Scientist: The target is the LPS-assembly lipoprotein LptE, from Burkholderiales.
Target sequence: MKRRHLLSFASLGALGAAAGLPGCGFELRKEPVYHFKTLALTGFVPHSPLAQELRRQVQRSTVRLVEDPNRADVIIDAEREVRDKTSVATTAAGQITEWQLRLSLDYSLRTAGGDILLPRTELRLTRDMNYSESAALAKEQEEASLQKAMQVEAVGLLLRRLAAVHLPN
Starting binder, a 71-residue minibinder: SGMSEEEMREKMIRYMRSYIYYLIDQLLEMLMEVMAEYQEQGGDSEDLKMAMRMILQMRHMLRRMLQALPQ

Predicted starting complex, target first:
């Protein structure tokens, strides 16, 4: 019955695992599958933390970064990077008690030949942070940690969109 | 000639804001390292305390520069 079929599937699974391990182990569950081999980055500002984190995560993938966009299968055009911080709550005396941190990237994807793979798209993340002047240094460290977390998440979202890209014939 | 004055100004401001944020982040890393050394030395080094004050003053100045720029 179902138990006998489960044992049969387990036997087939063991054979399949032994034959299919190369290149597709447990790391595939954590990394997207890409349908292109080379990637170039353009338009990022100097010292962009998004570009740095993107290079770091791509280095662990099957995709190779190239410096010359003309040699890339896919090109990311960073059209606008925004990092800002706005007050969302104040006391009656005008002292800020809460900040909203924002990270956004306007980008597009294209081929070297100029085919548009993804038109200009906004990727936007926010975090709220309580503020107190009595803990100002600890809050500076918390802000930096939240900014880094947004950068990692933004790159994760970007990489998932890259995995959905297929080159035109 | 290939880029308008407005486009060049916007690009310059964007690059300036990005570089200021980079410096703010680098100064925070430096502050954390100085604080760790200050605590390791028993919390009584006047040189390290002065260094921390200088770093905080530089970060404050950079944040004021951001407020003076558009966006």
């Amino acid at each position: 019955m179902k138990r006998r079929h489960l044992l049969s599937f387990a036997s087939l699974g063991a054979l399949g695992a032994a034959a299919g391990l190369p290149g597709c182990g447990f790391e595939l569950r954590k990394e997207p599958v890409y349908h292109f081999k080379t990637l170039a980055l353009t338009g990022f500002v100097p010292h962009s933390p998004l570009a740095q984190e993107l290079r770091r995560q791509v280095q662990r993938s099957t995709v190779r970064l190239v410096e010359d966009p003309n040699r890339a299968d896919v090109i990311i055009d960073a059209e606008r990077e925004v990092r800002d911080k706005t007050s969302v709550a104040t006391t009656a005396a005008g002292q800020i008690t809460e900040w909203q941190l924002r990270l956004s990237l306007d980008y597009s994807l294209r081929t070297a030949g100029g085919d548009i793979l993804l038109p200009r798209t906004e990727l936007r993340l926010t975090r709220d942070m309580n503020y107190s002047e009595s803990a100002a240094l600890a809050k500076e460290q918390e802000e930096a940690s939240l900014q880094k977390a947004m950068q990692v998440e933004a790159v994760g979202l970007l990489l998932r969109r890259l995995a959905a890209v297929h080159l035109p014939n | 000639s290939g880029m308008s004055e407005e486009e060049m100004r916007e690009k310059m401001i964007r690059y300036m804001r990005s570089y200021i944020y980079y410096l703010i982040d680098q100064l925070l890393e430096m502050l954390m390292e100085v604080m760790a050394e200050y605590q390791e030395q028993g919390g009584d080094s006047e040189d390290l305390k002065m260094a921390m004050r200088m770093i905080l003053q530089m970060r404050h100045m950079l944040r004021r520069m951001l407020q003076a720029l558009p966006q």
Structures and outcomes here are all computed, not measured, so experiments might show something different. The first step is Arg14Met, in helix 1 of the binder. What does Arg14 touch, and what does the edit do?

Colleague: Arg14 only grazes the target's Val45 and Glu79. With methionine there, the modelled interface improves, so Arg14Met is carried into the parent. Met14 packs against the target's Val45, Arg80 and Glu81, and the binder's Lys11 gains an H-bond to the backbone of Glu79. Ser18 and Tyr21 each lose a backbone H-bond, so the gain isn't free. A likely reason is that a flexible, uncharged side chain uses this surface better than an arginine with no firm partner.

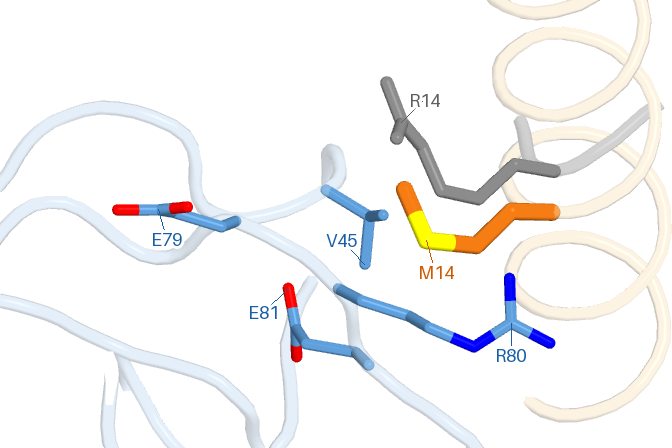
Close-up of Arg14Met with the target's Val45, Glu79, Arg80 and Glu81; the old side chain is gray, the new one orange and the target's residues blue. Only one of the repeated predictions is pictured each time, with dashes for its possible hydrogen bonds; only those that persist from model to model count as bonds in the text.

Scientist: Next come four edits together: Glu5Met + Leu28Arg + Leu56Met + Arg59Ile. What are those residues doing beforehand?

Colleague: Glu5 and Leu56 have no steady target contact. Leu28, in helix 1, packs on the target's Gln141, and Arg59, in helix 2, forms a salt bridge with Glu140. The set scores above the parent, and all four edits are kept. Arg28 now forms salt bridges with the target's Glu140 and Glu143, though it also sits near Arg83, a like charge. Met56 packs on Ala136, Leu137 and Glu140, while Ile59 makes only slight contact with Glu140 and Met5 touches nothing steadily. The new charge pairing and packing may both help, but this step can't divide the credit.

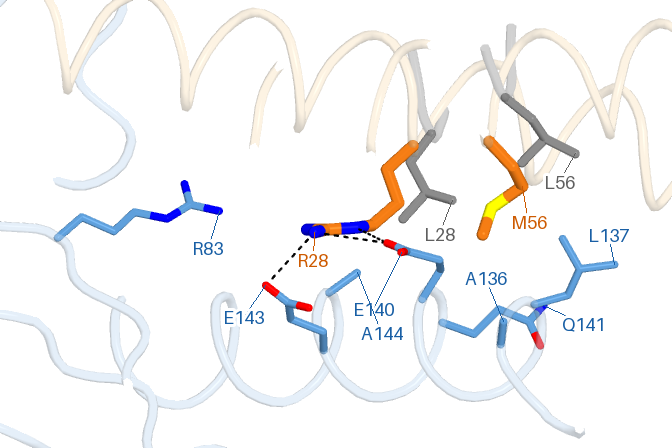
Close-up of Leu28Arg and Leu56Met with the target's Arg83, Ala136, Leu137, Glu140, Gln141, Glu143 and Ala144.

Scientist: Now Asp25Trp, also in helix 1. Asp25 forms a salt bridge with the target's Arg83. What happens with a large aromatic ring instead?

Colleague: The modelled interaction gets much weaker, and the parent keeps Asp25. Trp25 does find contacts, packing on the target's Pro49, Gln147, Lys148 and Gln151. But the salt bridge with Arg83 is gone, and so are Met14's packing on Glu81 and Arg17's salt bridge with Asp84. The new contacts probably don't repay the lost charge pairing and the disturbance around it.

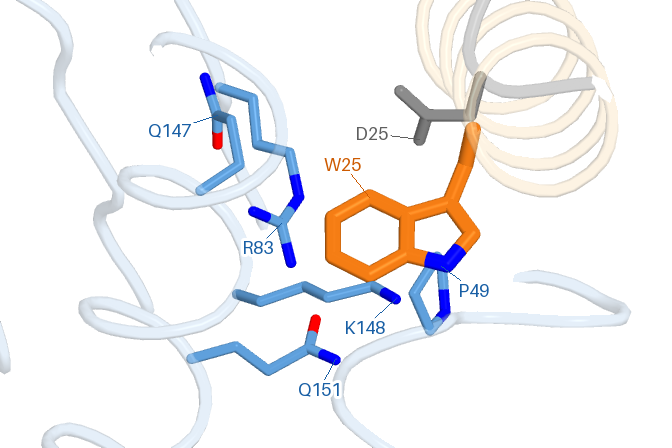
Close-up of Asp25Trp with the target's Pro49, Arg83, Gln147, Lys148 and Gln151.

Scientist: Then Arg63His, in helix 2. What is Arg63's situation?

Colleague: It's a mixed one: salt bridges with the target's Glu140 and Glu143, but a like charge, Lys85, close by. Histidine is predicted to bind better, and the edit joins the parent. His63 H-bonds to Glu140 and packs on it. Around it, Arg28 gains an H-bond to Gln147, Ile59 packs on Glu140 and Gln67 packs on Trp99, while Arg17 loses its polar contacts with Arg83 and Asp84. One plausible reading is that a smaller, less charged side chain eases the clash of charge with Lys85.

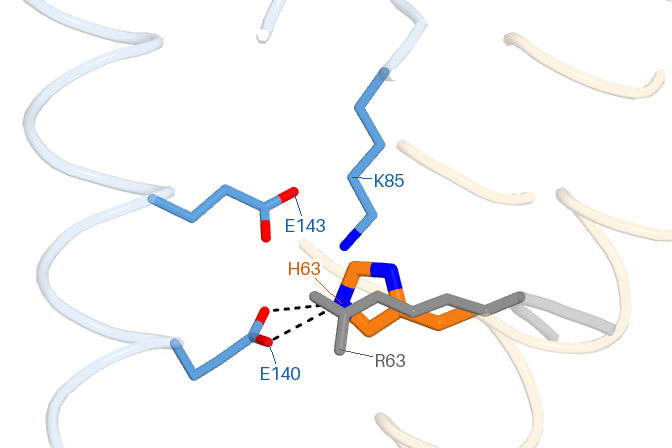
Close-up of Arg63His with the target's Lys85, Glu140 and Glu143.

Scientist: What about Tyr15Ile in helix 1, where Tyr15 packs on the target's Val45 and Pro46?

Colleague: This one scores below the parent, so Tyr15 stays. Ile15 has no steady contact with the target, even though Arg17 picks up an H-bond to the backbone of Arg83. Isoleucine is greasy enough, but it is smaller and lacks the aromatic ring, which probably leaves the loop uncovered.

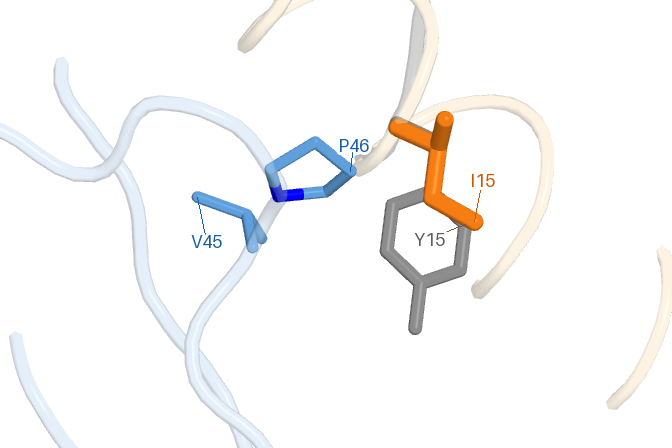
Close-up of Tyr15Ile with the target's Val45 and Pro46.

Scientist: Arg17His is next. Does Arg17 have much to lose?

Colleague: Not obviously: in the parent it lies lightly against the target's Val82, Arg83 and Asp84. Even so, the predicted effect is negative, and Arg17 is retained. His17 makes no steady contact. Histidine is shorter and carries less positive charge, so it may simply fail to reach this strand or to attract Asp84.

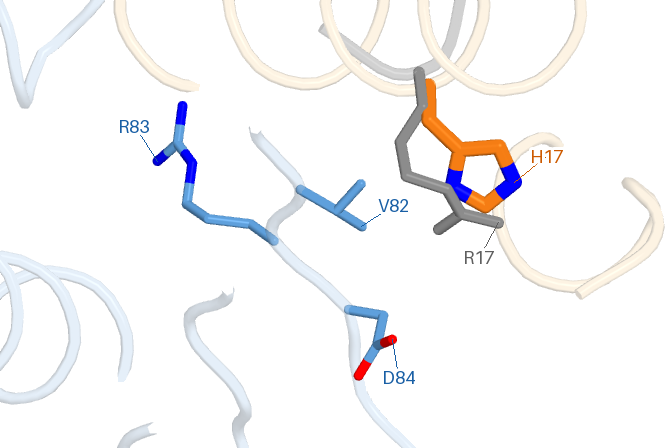
Close-up of Arg17His with the target's Val82, Arg83 and Asp84.

Scientist: Ile59Arg puts an arginine back in helix 2, where Ile59 now packs on the target's Glu140. Does a positive charge beside a glutamate help?

Colleague: The modelled interface deteriorates badly, and Ile59 remains. Arg59 does form the salt bridge with Glu140, and Arg17 and Tyr21 regain polar contacts. However, Arg28 loses its packing on Glu140 and its H-bond to Gln147, and His63 loses its H-bond to Glu140. Arg59 is probably competing for a glutamate that the parent already uses well.

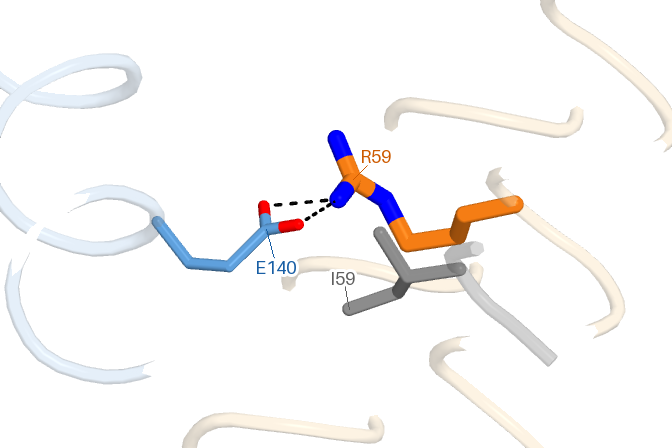
Close-up of Ile59Arg with the target's Glu140.

Scientist: Glu37Arg reverses a charge in helix 1. Does Glu37 touch the target?

Colleague: It has no steady contact, and neither does Arg37. The result is level with the parent, which is left as it was. His63 gains an H-bond to the target's Lys85, and Gln67 one to that residue's backbone, yet the prediction doesn't move. With no direct contact before or after, a small effect is unsurprising.

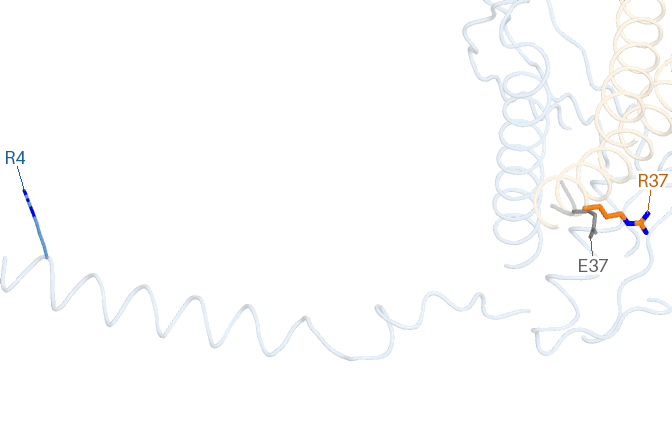
Close-up of Glu37Arg with the target's Arg4.

Scientist: And Met35Lys? Met35 packs on the target's Leu137 and Gln141 from helix 1.

Colleague: Again there is no real difference, and the parent keeps Met35. Lys35 still packs on Leu137 and exchanges its packing on Gln141 for an H-bond. Lysine's long carbon chain can probably stand in for methionine here, while its charged end stays near a polar residue.

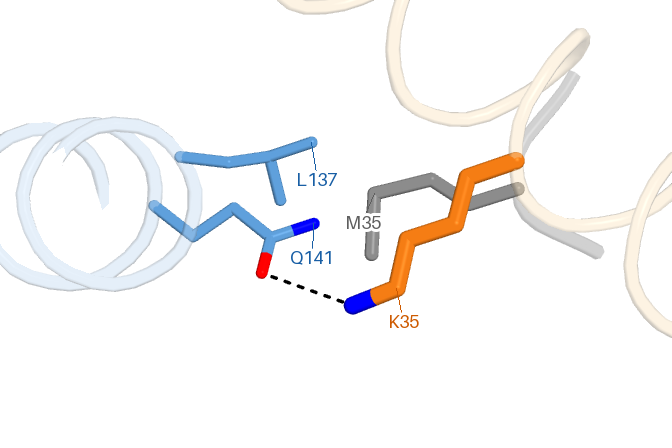
Close-up of Met35Lys with the target's Leu137 and Gln141.

Scientist: Ile59Val is a gentler edit at position 59, where isoleucine packs on the target's Glu140. Is the lost carbon noticed?

Colleague: Hardly: the two designs come out about even, and Ile59 is kept. Val59 packs on Glu140 as well. Both side chains are compact and uncharged, which may be what counts at this spot.

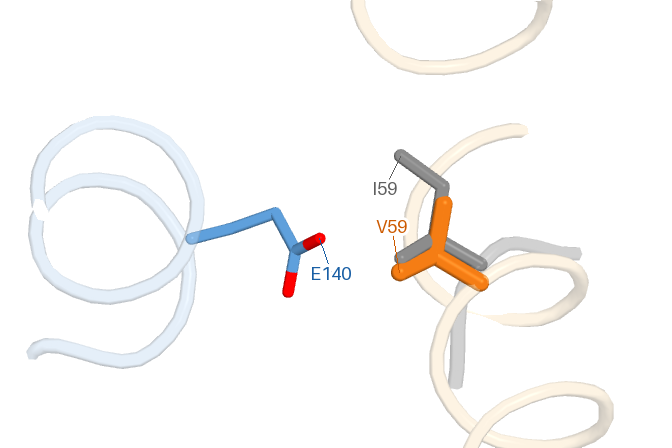
Close-up of Ile59Val with the target's Glu140.

Scientist: Back to position 25 with Asp25Gly, which removes the side chain that pairs with the target's Arg83. How does that fare?

Colleague: It is predicted to bind worse, so Asp25 stays in the parent. Gly25 touches nothing steadily. His63 and Gln67 gain H-bonds to Lys85, the same pair seen with Glu37Arg, and they don't rescue the design. Losing the negative charge opposite Arg83 is the likely cost, though glycine can also loosen a helix.

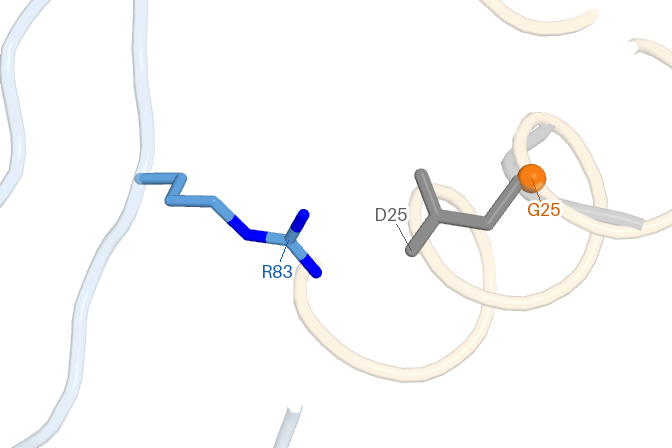
Close-up of Asp25Gly with the target's Arg83.

Scientist: Another group: Tyr19Asp + Arg28Phe + Gln39Glu + Glu40Ala, all in helix 1. Which of these matter at the interface?

Colleague: In the parent, only Arg28 has steady contacts: salt bridges with the target's Glu140 and Glu143, an H-bond to Gln147, and packing on Glu140 and Ala144. The group scores far below the parent, and none of it is adopted. The model doesn't settle on a reliable bound arrangement, so there are no new contacts to interpret. Losing Arg28's charge is a suspect, but four edits together can't prove it.

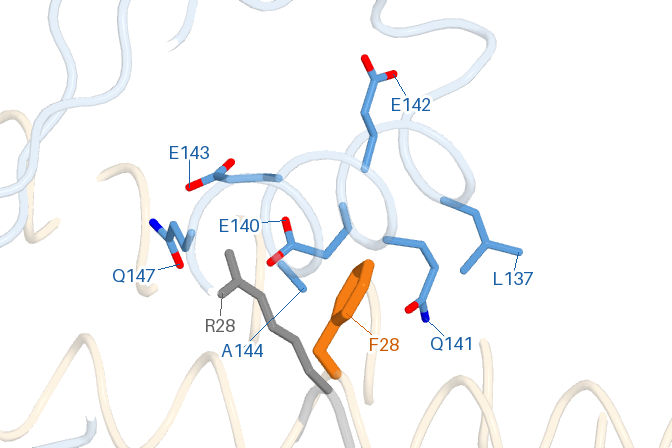
Close-up of Arg28Phe, laid onto the earlier design's pose, with the target's Leu137, Glu140, Gln141, Glu142, Glu143, Ala144 and Gln147.

Scientist: Met56Gln, in helix 2, swaps a greasy side chain for a polar one of similar length. Met56 packs on the target's Ala136, Leu137 and Glu140. What changes?

Colleague: The modelled interaction gets weaker, and Met56 holds its place. Gln56 packs on Leu137 alone, although His63 gains an H-bond to Lys85. A polar side chain is probably a poorer match for the greasy part of this helix.

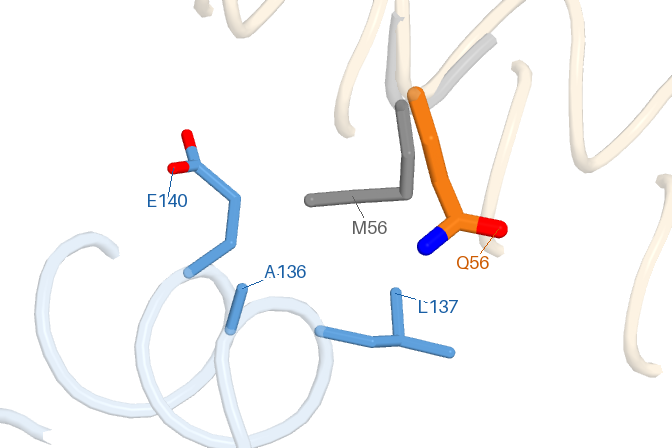
Close-up of Met56Gln with the target's Ala136, Leu137 and Glu140.

Scientist: Four more at once: Lys11Arg + Ser18Val + Tyr21Phe + Gln67Glu. What do the old residues contribute?

Colleague: Lys11 H-bonds to the backbone of the target's Glu79, Ser18 packs on Val45, Tyr21 on Arg83 and Gln67 on Trp99. Together the edits make the predicted binding much worse, and all are dropped. Arg11 loses its H-bond, and Met14 no longer packs on Arg80 or Glu81. Val18, Phe21 and Glu67 keep their neighbours, and Phe21 adds Asp84. The contacts don't fully explain so large a fall, and no single edit can be blamed.

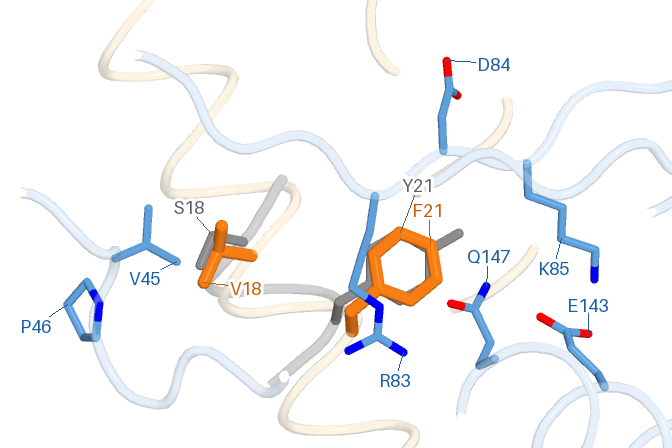
Close-up of Ser18Val and Tyr21Phe with the target's Val45, Pro46, Arg83, Asp84, Lys85, Glu143 and Gln147.

Scientist: Gln67Asn tests position 67 alone. Can asparagine keep the packing on the target's Trp99?

Colleague: It can't, and the design scores below the parent, which retains Gln67. Asn67 has no steady target contact. It has the same chemical group on a shorter side chain, so reach is the probable difference.

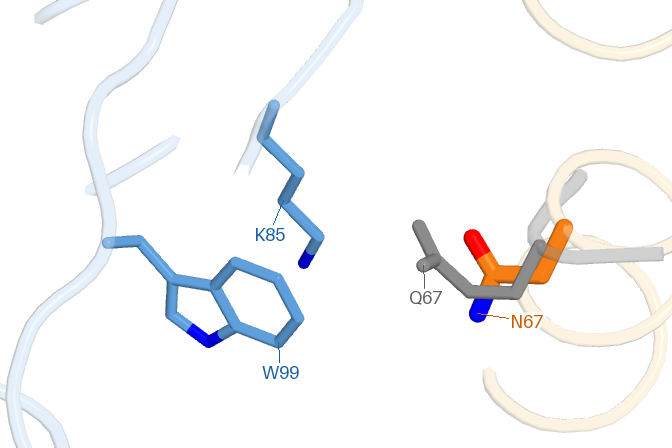
Close-up of Gln67Asn with the target's Lys85 and Trp99.

Scientist: Arg28Gln takes away the charge that pairs with the target's Glu140 and Glu143 but leaves a polar side chain. Is that enough?

Colleague: No, the modelled interface becomes much worse, and Arg28 stays. Gln28 still H-bonds to Glu140 and packs on Glu140 and Ala144, but both salt bridges are lost. His63 also lets go of Glu140, and Gln67 of Trp99. Positive charge, more than polarity, seems to be what this acidic patch rewards.

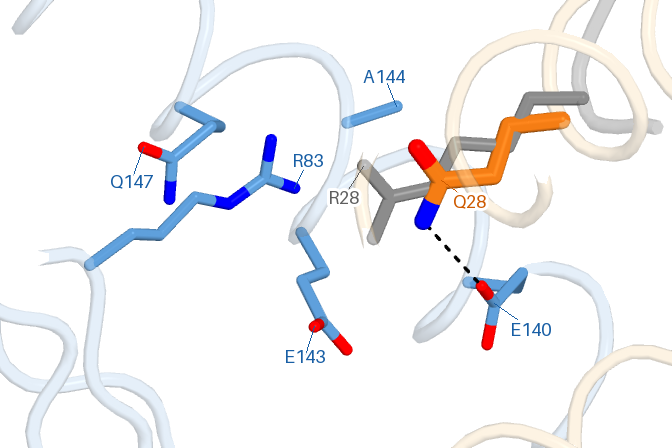
Close-up of Arg28Gln with the target's Arg83, Glu140, Glu143, Ala144 and Gln147.

Scientist: Next is Arg28Phe + Gln41Ser + Asp44Glu + His60Met. Do the three other positions touch the target?

Colleague: None does so steadily in the parent; Arg28 alone has the contacts already described. The predicted effect is strongly negative, and the parent is unchanged. Once more the model offers no dependable placement, so the new contacts can't be read. Phenylalanine can't replace arginine's charge, but this group doesn't isolate that.

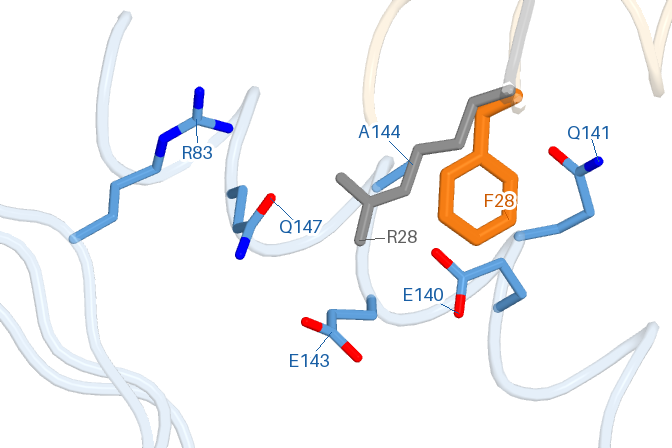
Close-up of Arg28Phe, laid onto the earlier design's pose, with the target's Arg83, Glu140, Gln141, Glu143, Ala144 and Gln147.

Scientist: So what does Arg28Phe do by itself, with Arg28's salt bridges and H-bond at stake?

Colleague: It too scores far below the parent, and Arg28 is kept. No trustworthy bound arrangement appears here either. This isolates the edit: Arg28Phe is enough to cause a large predicted loss, probably because an uncharged ring can't pair with the two glutamates. It doesn't show that the companion edits in the earlier groups were harmless.

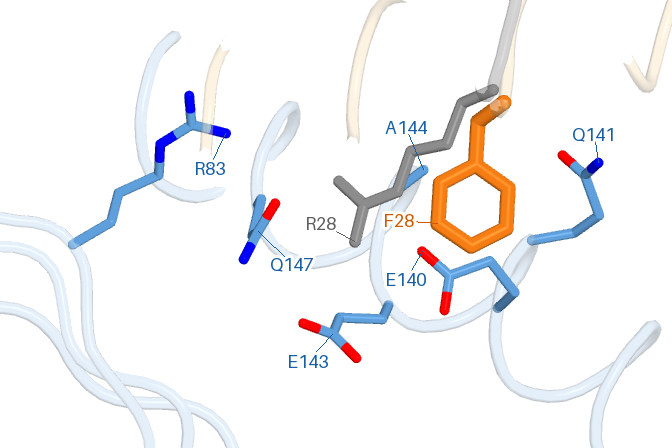
Close-up of Arg28Phe, laid onto the earlier design's pose, with the target's Arg83, Glu140, Gln141, Glu143, Ala144 and Gln147.

Scientist: Which design stands as the overall best?

Colleague: The parent formed at the Arg63His step. It carries Arg14Met, Glu5Met, Leu28Arg, Leu56Met, Arg59Ile and Arg63His, and it scores far above the starting design.
Best design: SGMSMEEMREKMIMYMRSYIYYLIDQLREMLMEVMAEYQEQGGDSEDLKMAMRMIMQMIHMLHRMLQALPQ

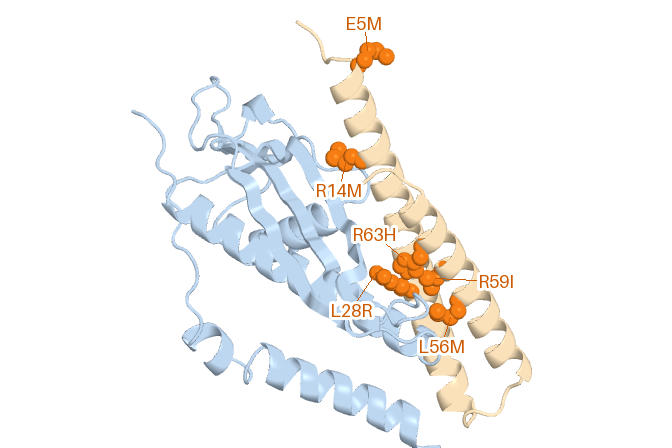
The whole final complex, with the target pale blue, the binder pale orange, and the side chains that differ from the start as orange spheres.

Scientist: What does this target want from a binder, then?

Colleague: The predictions favor matching charge where the target is charged and packing elsewhere. Position 28 wants arginine, facing Glu140 and Glu143; glutamine and phenylalanine both cost a lot. Position 25 wants aspartate opposite Arg83, since tryptophan and glycine both do worse. Arginine also beats histidine at 17, though its contacts are light.

For packing, tyrosine suits position 15 against Val45 and Pro46, and methionine suits 14 and 56. Position 59 accepts isoleucine or valine, while 67 needs glutamine's reach towards Trp99 more than asparagine's shorter form. At 63, histidine does better than arginine beside Glu140 and Lys85.

Scientist: And what should be avoided?

Colleague: Avoid crowding Glu140 with another arginine at 59 once Arg28 and His63 are using it, and don't count on new contacts to repay a lost salt bridge. Positions 35 and 37 look tolerant of the single edits tried. Positions 11, 18 and 21 stay open, because they were changed only as part of a group, and so does glutamate at 67.